A tyrosine on a β-strand sits at the centre of the site that this nanobody is modelled to occupy on its target, the malonyl-(acyl-carrier protein) O-methyltransferase from Bacillota. All structures and outcomes come from computational prediction of the interface, with nothing measured in a laboratory.

Target sequence: MSTKAEQFDQLARHLFAPVYPVIARQFLEKSKISSGLCLDLGCGSGYLGLAIAELSDLKVSLVDSDPEMLAIARRNINDCQLQNRASILLADVHQIPLASGSVQLVVSRGSVFFWQDLPRAFREIYRVLAPGGMAFIGGGFGTSELKKQIDEEMRQRHPNWSEHLRENIGAAAPEKYRTVMAEAGIADYYIDHSPIGMWIVFEKNSAEAGSQKNI

Starting nanobody: EVQLVESGGGLVQPGGSLRLSCAASGFSFRLYAMSWVRQAPGKGLEWVATIEPFGDNTYYVDSVKGRFTISRDNAKKSLYLQMNSLRAEDTAVYYCARVNIFNPNRPSVDYIDHRGQGTLVTVSS

Predicted starting complex, target first:
């Protein structure tokens, strides 16, 4: 086990911990999705996906490409006593080993900034979404108060913190992801961009769900 | 094809009220922020109000706060603007607008990707 993965987990557990249930609740309220399969892409220690499992009836797959991070995520499943509701999956976001249309909810916090081929990753997410399924991809702090507290602590710990925020969720980010969504061929999306974060939100239309298919 | 169809405009005396409606079709209505924007005769387009995709928060230009109320019904794919205490300076063509990027600290017309044909509101004695 690398001490790098344990150091990541300590930061997530001690500083970012209050964020995960807040944004999980926001995603569940906005999507109205409470059962089926949820993916936490680039899950790291898994706390966002575990918060979703605790606040809903969803089964959660904690997905990461780093086996050392997944070893920590598995430990955290056990510590939360969620072995019947959550599992780990070693996978690359650019080729998700799940059937098309099999996933009701996809969430990802803080991972998209490292994905190498953004249109391909977004196409894979769209592919696995079930009709009516939704995705929330980005980075956010839940509330302005939580962001303020985290910013204060992170500036002390990591002098490049403000620059990393600007690069990832600053003023230029919405235009970058508008271009990515166009290249991915995803027509229905929304970019929620505020001082407390940025979320790319999209759904797979339930085109066959209603008898009135308004054009 | 994205369609936005406004209705409810008309002639009203100062101090009166109107309710504007917008029927949306051809897209996932609940996913988008929706705005009302207006254009007075000989003027540029002005942002009036925005409601967030899931309806939780609303935002208004200062000149209409307390007088106008934006609302939406996601089941009916409809957007509304209740306009009370109307003034002559509210005279404009009002447009329903779909917005795919919204920052509540910088409301603007820049991220409107579709708007309707508009409905004329005339406030005159």
């Amino acid at each position: 086990m690398s001490t790098k993965a344990e150091q990541f987990d300590q930061l997530a557990r001690h500083l970012f911990a209050p964020v995960y249930p807040v944004i999980a609740r926001q995603f569940l309220e906005k999507s109205k999705i409470s059962s089926g399969l949820c993916l936490d892409l680039g899950c790291g220690s898994g706390y966002l996906g575990l918060a979703i499992a605790e606040l809903s009836d969803l089964k959660v797959s904690l997905v990461d490409s780093d086996p050392e991070m997944l070893a920590i995520a598995r430990r955290n499943i056990n510590d939360c006593q969620l072995q019947n509701r959550a599992s780990i999956l070693l996978a690359d976001v650019h080729q998700i080993p799940l059937a098309s249309g099999s996933v009701q909810l996809v969430v990802s916090r803080g991972s998209v900034f490292f994905w190498q081929d953004l249109p391909r990753a977004f196409r894979e997410i769209y592919r696995v979404l079930a009709p009516g399924g939704m995705a929330f991809i980005g980075g956010g702090f839940g509330t302005s108060e939580l962001k303020k507290q985290i910013d204060e602590e992170m500036r002390q710990r990591h002098p490049n913190w403000s620059e990393h925020l600007r690069e990832n969720i600053g003023a230029a980010a919405p235009e970058k992801y508008r271009t990515v969504m166009a290249e991915a061929g995803i027509a229905d999306y929304y970019i929620d961009h505020s001082p407390i974060g940025m979320w790319i939100v999209f759904e797979k239309n339930s085109a066959e769900a209603g008898s009135q298919k308004n054009i | 094809e994205v369609q936005l169809v406004e209705s409810g405009g008309g002639l009203v005396q100062p101090g009166g009220s109107l309710r504007l409606s917008c029927a949306a079709s051809g897209f996932s209505f609940r996913l988008y922020a929706m705005s009302w924007v207006r254009q007075a005769p000989g003027k540029g387009l002005e942002w009036v109000a925005t409601i967030e995709p899931f309806g939780d928060n609303t935002y208004y230009v200062d000149s209409v706060k307390g007088r106008f109320t934006i609302s939406r019904d996601n089941a009916k794919k409809s957007l509304y603007l209740q306009m009370n205490s109307l003034r002559a300076e509210d005279t404009a063509v009002y447009y329903c607008a779909r917005v795919n990027i919204f920052n509540p600290n910088r409301p603007s017309v820049d991220y409107i990707d579709h708007r309707g044909q508009g409905t004329l509101v005339t406030v005159s004695s």

Numbering is sequential along each chain and follows no antibody scheme. The central tyrosine is target Tyr190, which binder Leu31, Ala33, Pro53 and Phe102 surround. CDR1 also reaches target Asp188 and Glu203, while CDR3 follows the target chain from Tyr189 to Pro195. Each variant is made from, and compared with, the best design so far, called the incumbent.

## G26D

G26D leaves predicted affinity about the same. Neither glycine nor aspartate makes a lasting target contact at this CDR1 position. Elsewhere, binder Asn103 gains a hydrogen bond to target His193, while packing against target Met134 and Phe202 is lost. The starting design remains the incumbent.

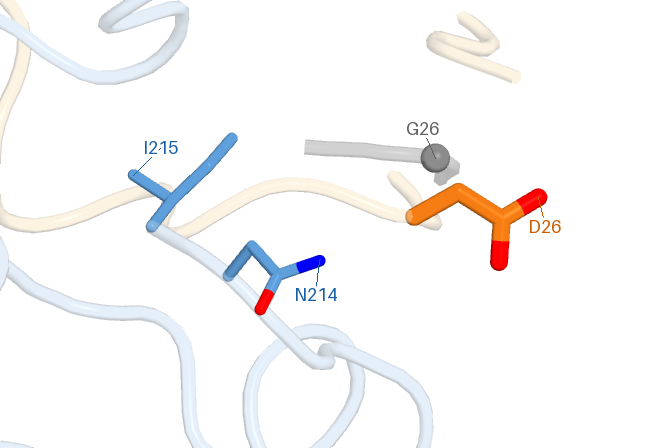
G26D is shown with target Asn214 and Ile215, with the old side chain in gray, the new one in orange and target residues in blue. In every panel, a dashed line is a polar contact in that particular model; the text follows the consensus of the predictions, so the two can differ.

## A33Y

With A33Y, predicted affinity falls sharply. Binder Ala33, in CDR1, rests its methyl group against target Tyr190, whereas the variant cannot be placed reliably on the target. A likely explanation is that this space cannot hold an aromatic ring. Alanine is retained.

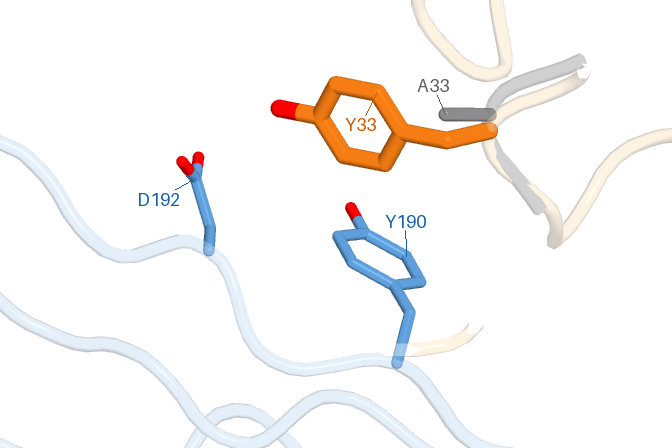
A33Y is shown with target Tyr190 and Asp192.

## P53M

The P53M variant is a far poorer predicted binder. Binder Pro53 meets target Tyr190 from CDR2, and with methionine there is no dependable model of the complex. The longer side chain may crowd the tyrosine, and the mutation is dropped.

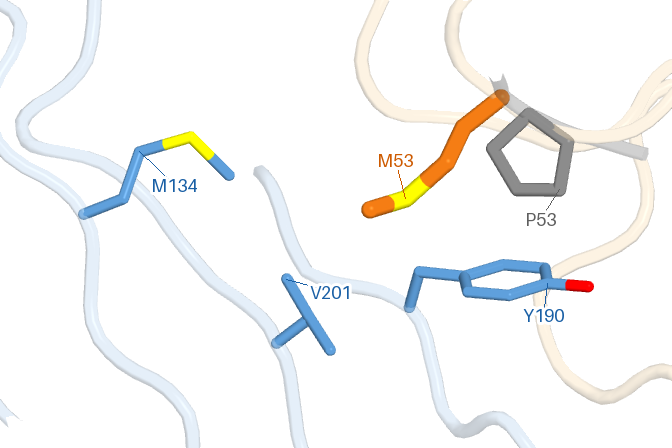
P53M is shown with target Met134, Tyr190 and Val201.

## L31I+A33W

The predicted effect of L31I+A33W is strongly negative. In the incumbent, binder Leu31 lies across target Asp188, Tyr189, Tyr190, Val201 and Phe202, and binder Ala33 touches the same Tyr190. The variant has no well-defined placement and is discarded. Crowding by tryptophan would agree with the A33Y result, but this pair alone cannot apportion the loss.

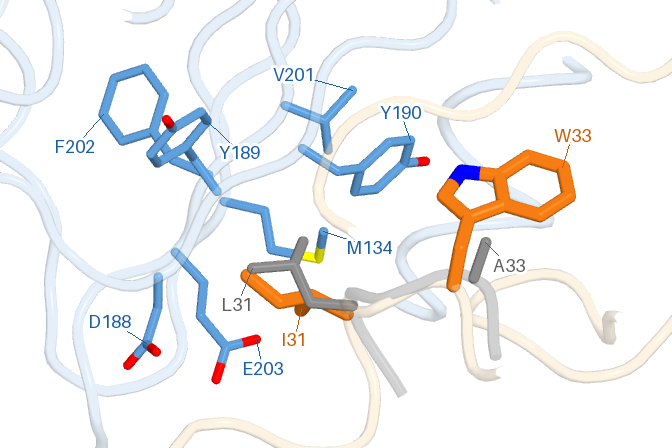
L31I+A33W is shown with target Met134, Asp188 to Tyr190 and Val201 to Glu203.

## N100L

N100L makes little difference to predicted affinity. Binder Asn100, in CDR3, hydrogen-bonds to target Tyr189. Leucine gives up that bond and instead lies against target Tyr189 and Arg178, while the main-chain hydrogen bond with target Ile191 persists. Binder Tyr32 also gains contact with target Tyr189. The added packing may offset the lost polar contact, and the incumbent stands.

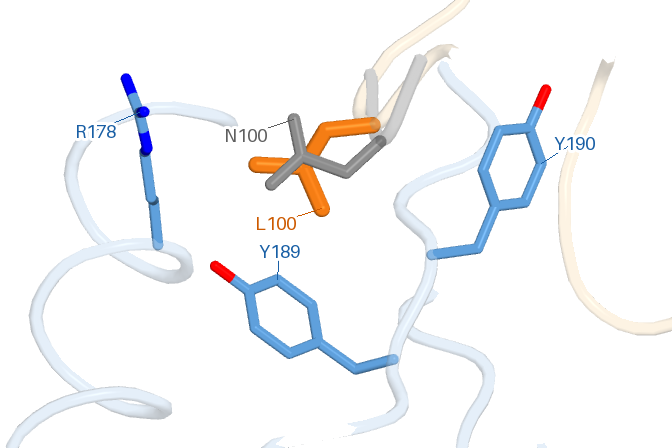
N100L is shown with target Arg178, Tyr189 and Tyr190.

## L31M

The modelled interaction is about as strong with L31M as without it. Methionine keeps leucine's contacts with target Asp188, Val201 and Phe202, but trades Tyr189 and Tyr190 for Met134 and Glu203. CDR3 loses packing against target Tyr190, His193 and Pro195, and binder Glu52 approaches the like charge of target Asp192. These changes look unfavorable, so the contacts do not readily explain the neutral result. The mutation is not adopted.

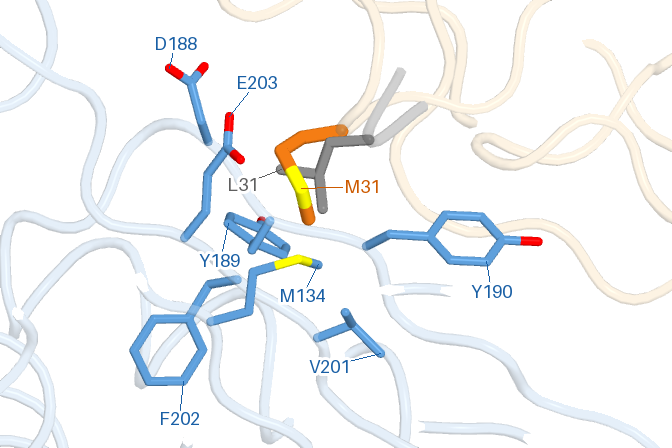
L31M is shown with target Met134, Asp188 to Tyr190 and Val201 to Glu203.

## F27L+S28L

Predicted affinity decreases greatly with F27L+S28L. In the incumbent, binder Phe27 only grazes target Asp188, while binder Ser28 touches and hydrogen-bonds to target Glu203. The variant yields no trustworthy complex. Leucine lacks the hydroxyl that suits this acidic patch, and removing the phenylalanine could disturb the shape of CDR1, so either mutation may contribute. Neither is kept.

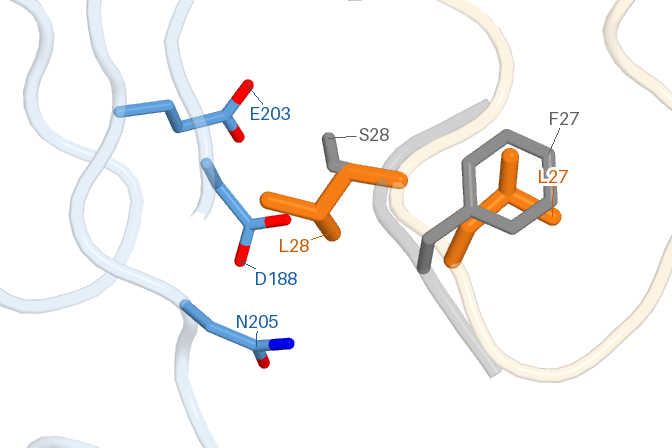
F27L+S28L is shown with target Asp188, Glu203 and Asn205.

## G26N

The predicted effect of G26N is neutral. Like glycine and aspartate, asparagine finds no steady partner on the target, although binder Tyr32 gains packing against target Tyr189. Binder position 26 appears to lie outside the working interface, and glycine stays.

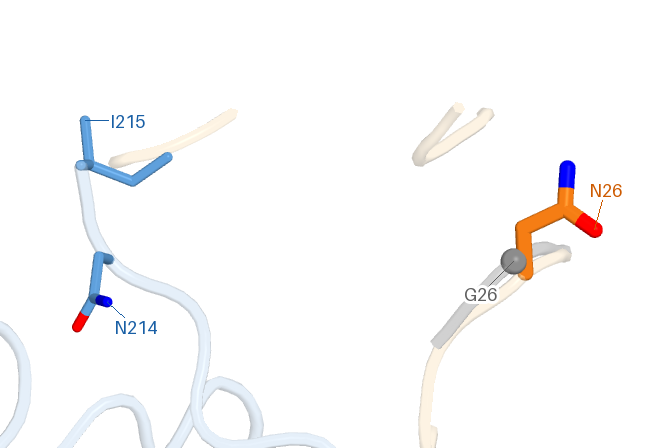
G26N is shown with target Asn214 and Ile215.

## L31I

With L31I alone, predicted affinity rises. Isoleucine keeps the contacts with target Asp188 and Tyr189, gives up Tyr190, Val201 and Phe202, and adds Glu203. Neighboring binder Tyr32 settles against target Tyr189, but that also happens in neutral variants and is unlikely to be the whole reason. The β-branched side chain may fit the strand surface better than leucine or methionine does.

This result also points to tryptophan as the main liability in L31I+A33W. The L31I variant becomes the incumbent.

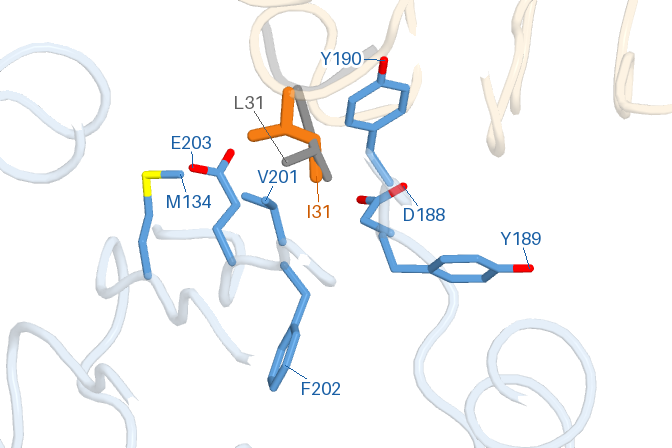
L31I is shown with target Met134, Asp188 to Tyr190 and Val201 to Glu203.

## R98H

The modelled interaction gets weaker with R98H. Binder Arg98, at the base of CDR3, makes only marginal contact with target Asp188, and histidine makes no consistent target contact. Binder Tyr32 loses both its packing against target Tyr189 and its hydrogen bond to that residue's backbone, while the bond from binder Asn100 shifts from the Tyr189 side chain to its backbone. A salt bridge appears between binder Asp56 and target Lys30 but evidently does not compensate. Arginine may support the surrounding loops and complement the nearby negative charge, and it is retained.

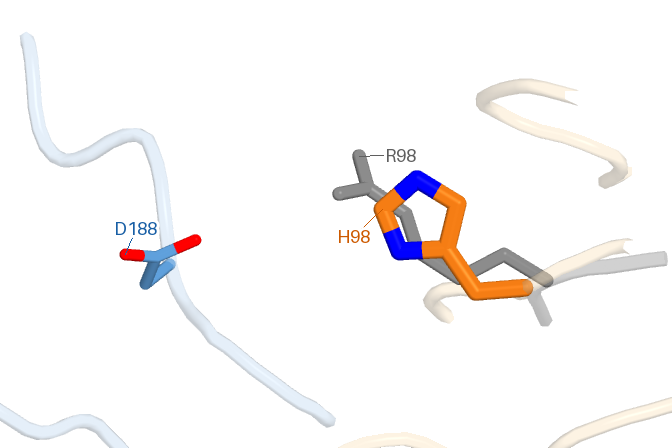
R98H is shown with target Asp188.

## F27R+P104L

F27R+P104L gives a poorer predicted binder. Both new side chains add contacts. Binder Arg27 forms a salt bridge with target Asp188, which phenylalanine only brushed, and touches target Asn205. Binder Leu104 keeps proline's contact with target Ser194 and extends to Pro195.

However, binder Ser28 loses a hydrogen bond to target Asp188, and binder Asn103 no longer rests against target His193. These losses may outweigh the gains, though the two mutations cannot be judged separately. The incumbent is unchanged.

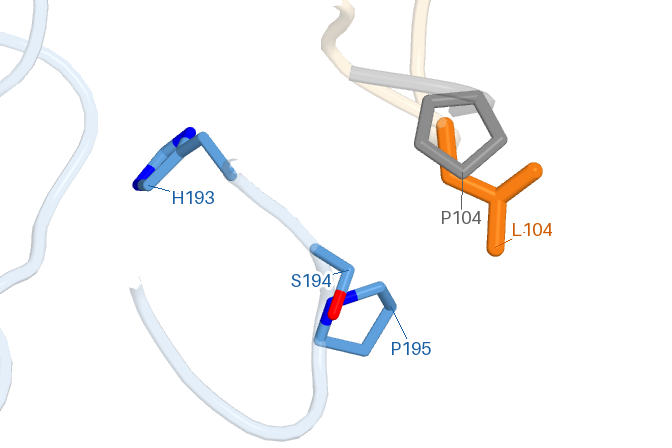
P104L is shown with target His193, Ser194 and Pro195.

## N100R

Predicted affinity increases with N100R. Like asparagine in the incumbent, arginine touches and hydrogen-bonds to target Tyr189 and pairs through its main chain with target Ile191. It adds packing against target Arg178 and hydrogen bonds to the backbone of target Ala187 and Tyr189. The backbone of binder Ser28 also gains a bond to target Asp188.

Leucine reached target Arg178 without benefit, so the gain plausibly comes from a long side chain that both packs and donates hydrogen bonds to backbone carbonyls. N100R joins L31I in the incumbent.

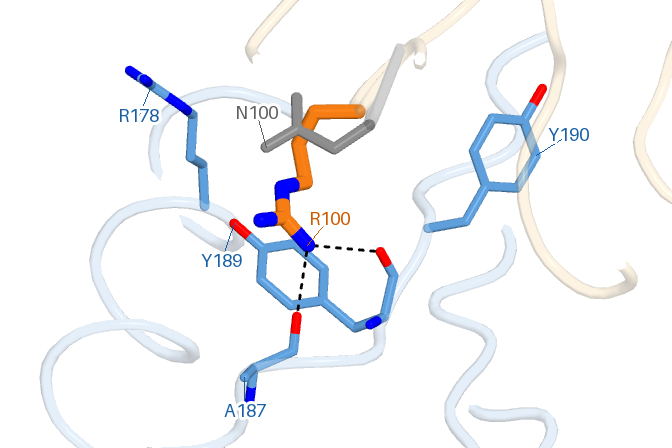
N100R is shown with target Arg178, Ala187, Tyr189 and Tyr190.

## N105K+S108G

N105K+S108G has a positive predicted effect. Binder Lys105 lies against target Pro195 as asparagine did, and binder position 108 has no persistent target contact as either serine or glycine. The contacts do not explain the gain. Altered charge or CDR3 flexibility could contribute, but neither mutation is tested alone. Both are carried forward.

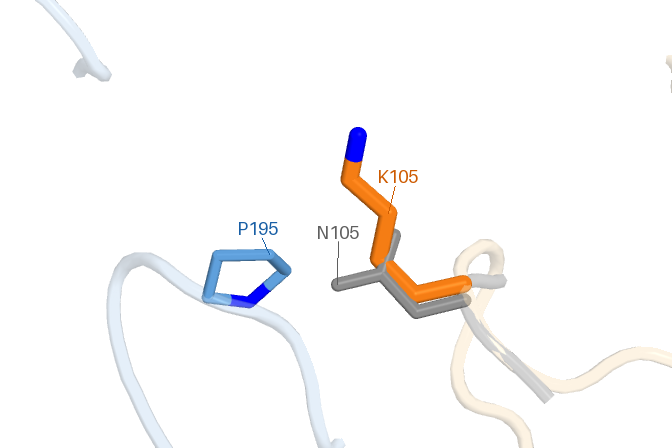
N105K is shown with target Pro195.

## P53G

Predicted affinity holds roughly steady with P53G. Glycine loses proline's contact with target Tyr190 and makes no replacement. Together with the earlier P53M result, this suggests that avoiding bulk at binder position 53 matters more than the contact itself. The incumbent keeps proline.

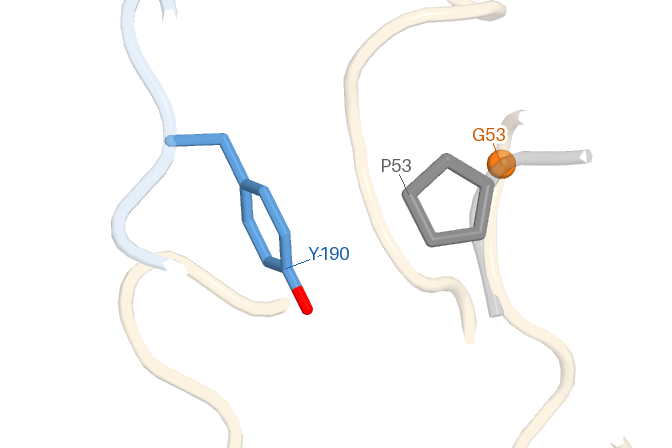
P53G is shown with target Tyr190.

## I31Y+Y111D

The modelled interaction gets much weaker with I31Y+Y111D, and the nanobody docks differently. Binder Ile31 lay against target Asp188, Tyr189 and Glu203. Tyr31 instead meets target Ala17, Tyr20, Pro21, Tyr47 and Ala51, with hydrogen bonds to target Glu54 and the Ala51 backbone. Binder Tyr111 only skimmed target Glu175 and Arg178, whereas Asp111 hydrogen-bonds to target Gln149.

Tyrosine may be too large for the original site, or aspartate may unsettle CDR3, and this variant cannot distinguish the two. Both mutations are dropped.

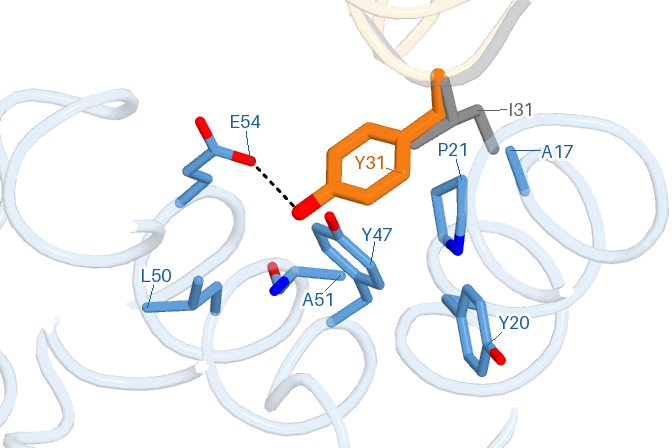
I31Y is shown with the old binder laid onto the new pose, alongside target Ala17, Tyr20, Pro21, Tyr47, Leu50, Ala51 and Glu54.

## Final design and preferences of the site

The best design is L31I+N100R+N105K+S108G, a far better predicted binder than the starting nanobody, with a confidently modelled interface.

Final sequence: EVQLVESGGGLVQPGGSLRLSCAASGFSFRIYAMSWVRQAPGKGLEWVATIEPFGDNTYYVDSVKGRFTISRDNAKKSLYLQMNSLRAEDTAVYYCARVRIFNPKRPGVDYIDHRGQGTLVTVSS

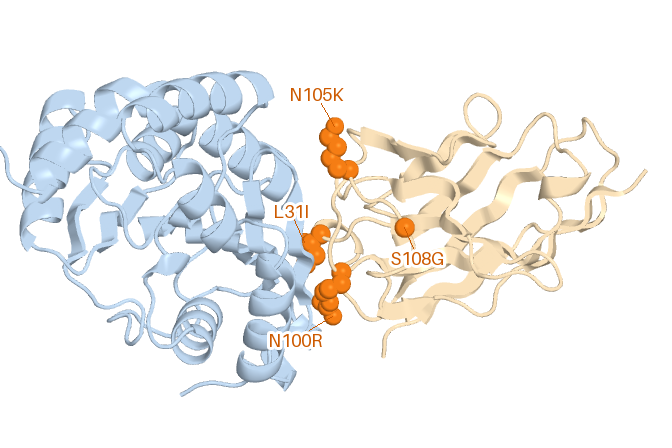
The whole final complex is shown with the target in pale blue, the binder in pale orange and the side chains that differ from the start as orange spheres.

The predictions favor a binder that follows the target from Ala187 to Pro195, bonding to its backbone while enclosing Tyr190. In CDR3, they favor arginine at 100, which reaches the backbone of target Ala187 and Tyr189. Binder Arg100 and Phe102 pair main chain to main chain with target Ile191, and Phe102 also with His193. Hydrophobic packing comes from binder Ile101 against target Pro174 and Ile191, and from binder Phe102 against target Tyr190. Binder Lys105 and Gly108 are favored as a pair.

In CDR1, the preferred arrangement has isoleucine at 31 and polar partners for the acidic patch. Binder Ser28 and Tyr32 hydrogen-bond to target Asp188, and binder Arg30 forms a salt bridge with target Glu203.

The predictions argue against bulky side chains at binder positions 33 and 53, beside target Tyr190, and against exchanging binder Arg98 for histidine, despite its slight direct contact. Paired mutations also suggest caution in replacing binder Phe27 or Ser28, or in combining Tyr31 with Asp111. Added contacts appear most useful when they preserve the existing hydrogen bonds around target Asp188 and Tyr189.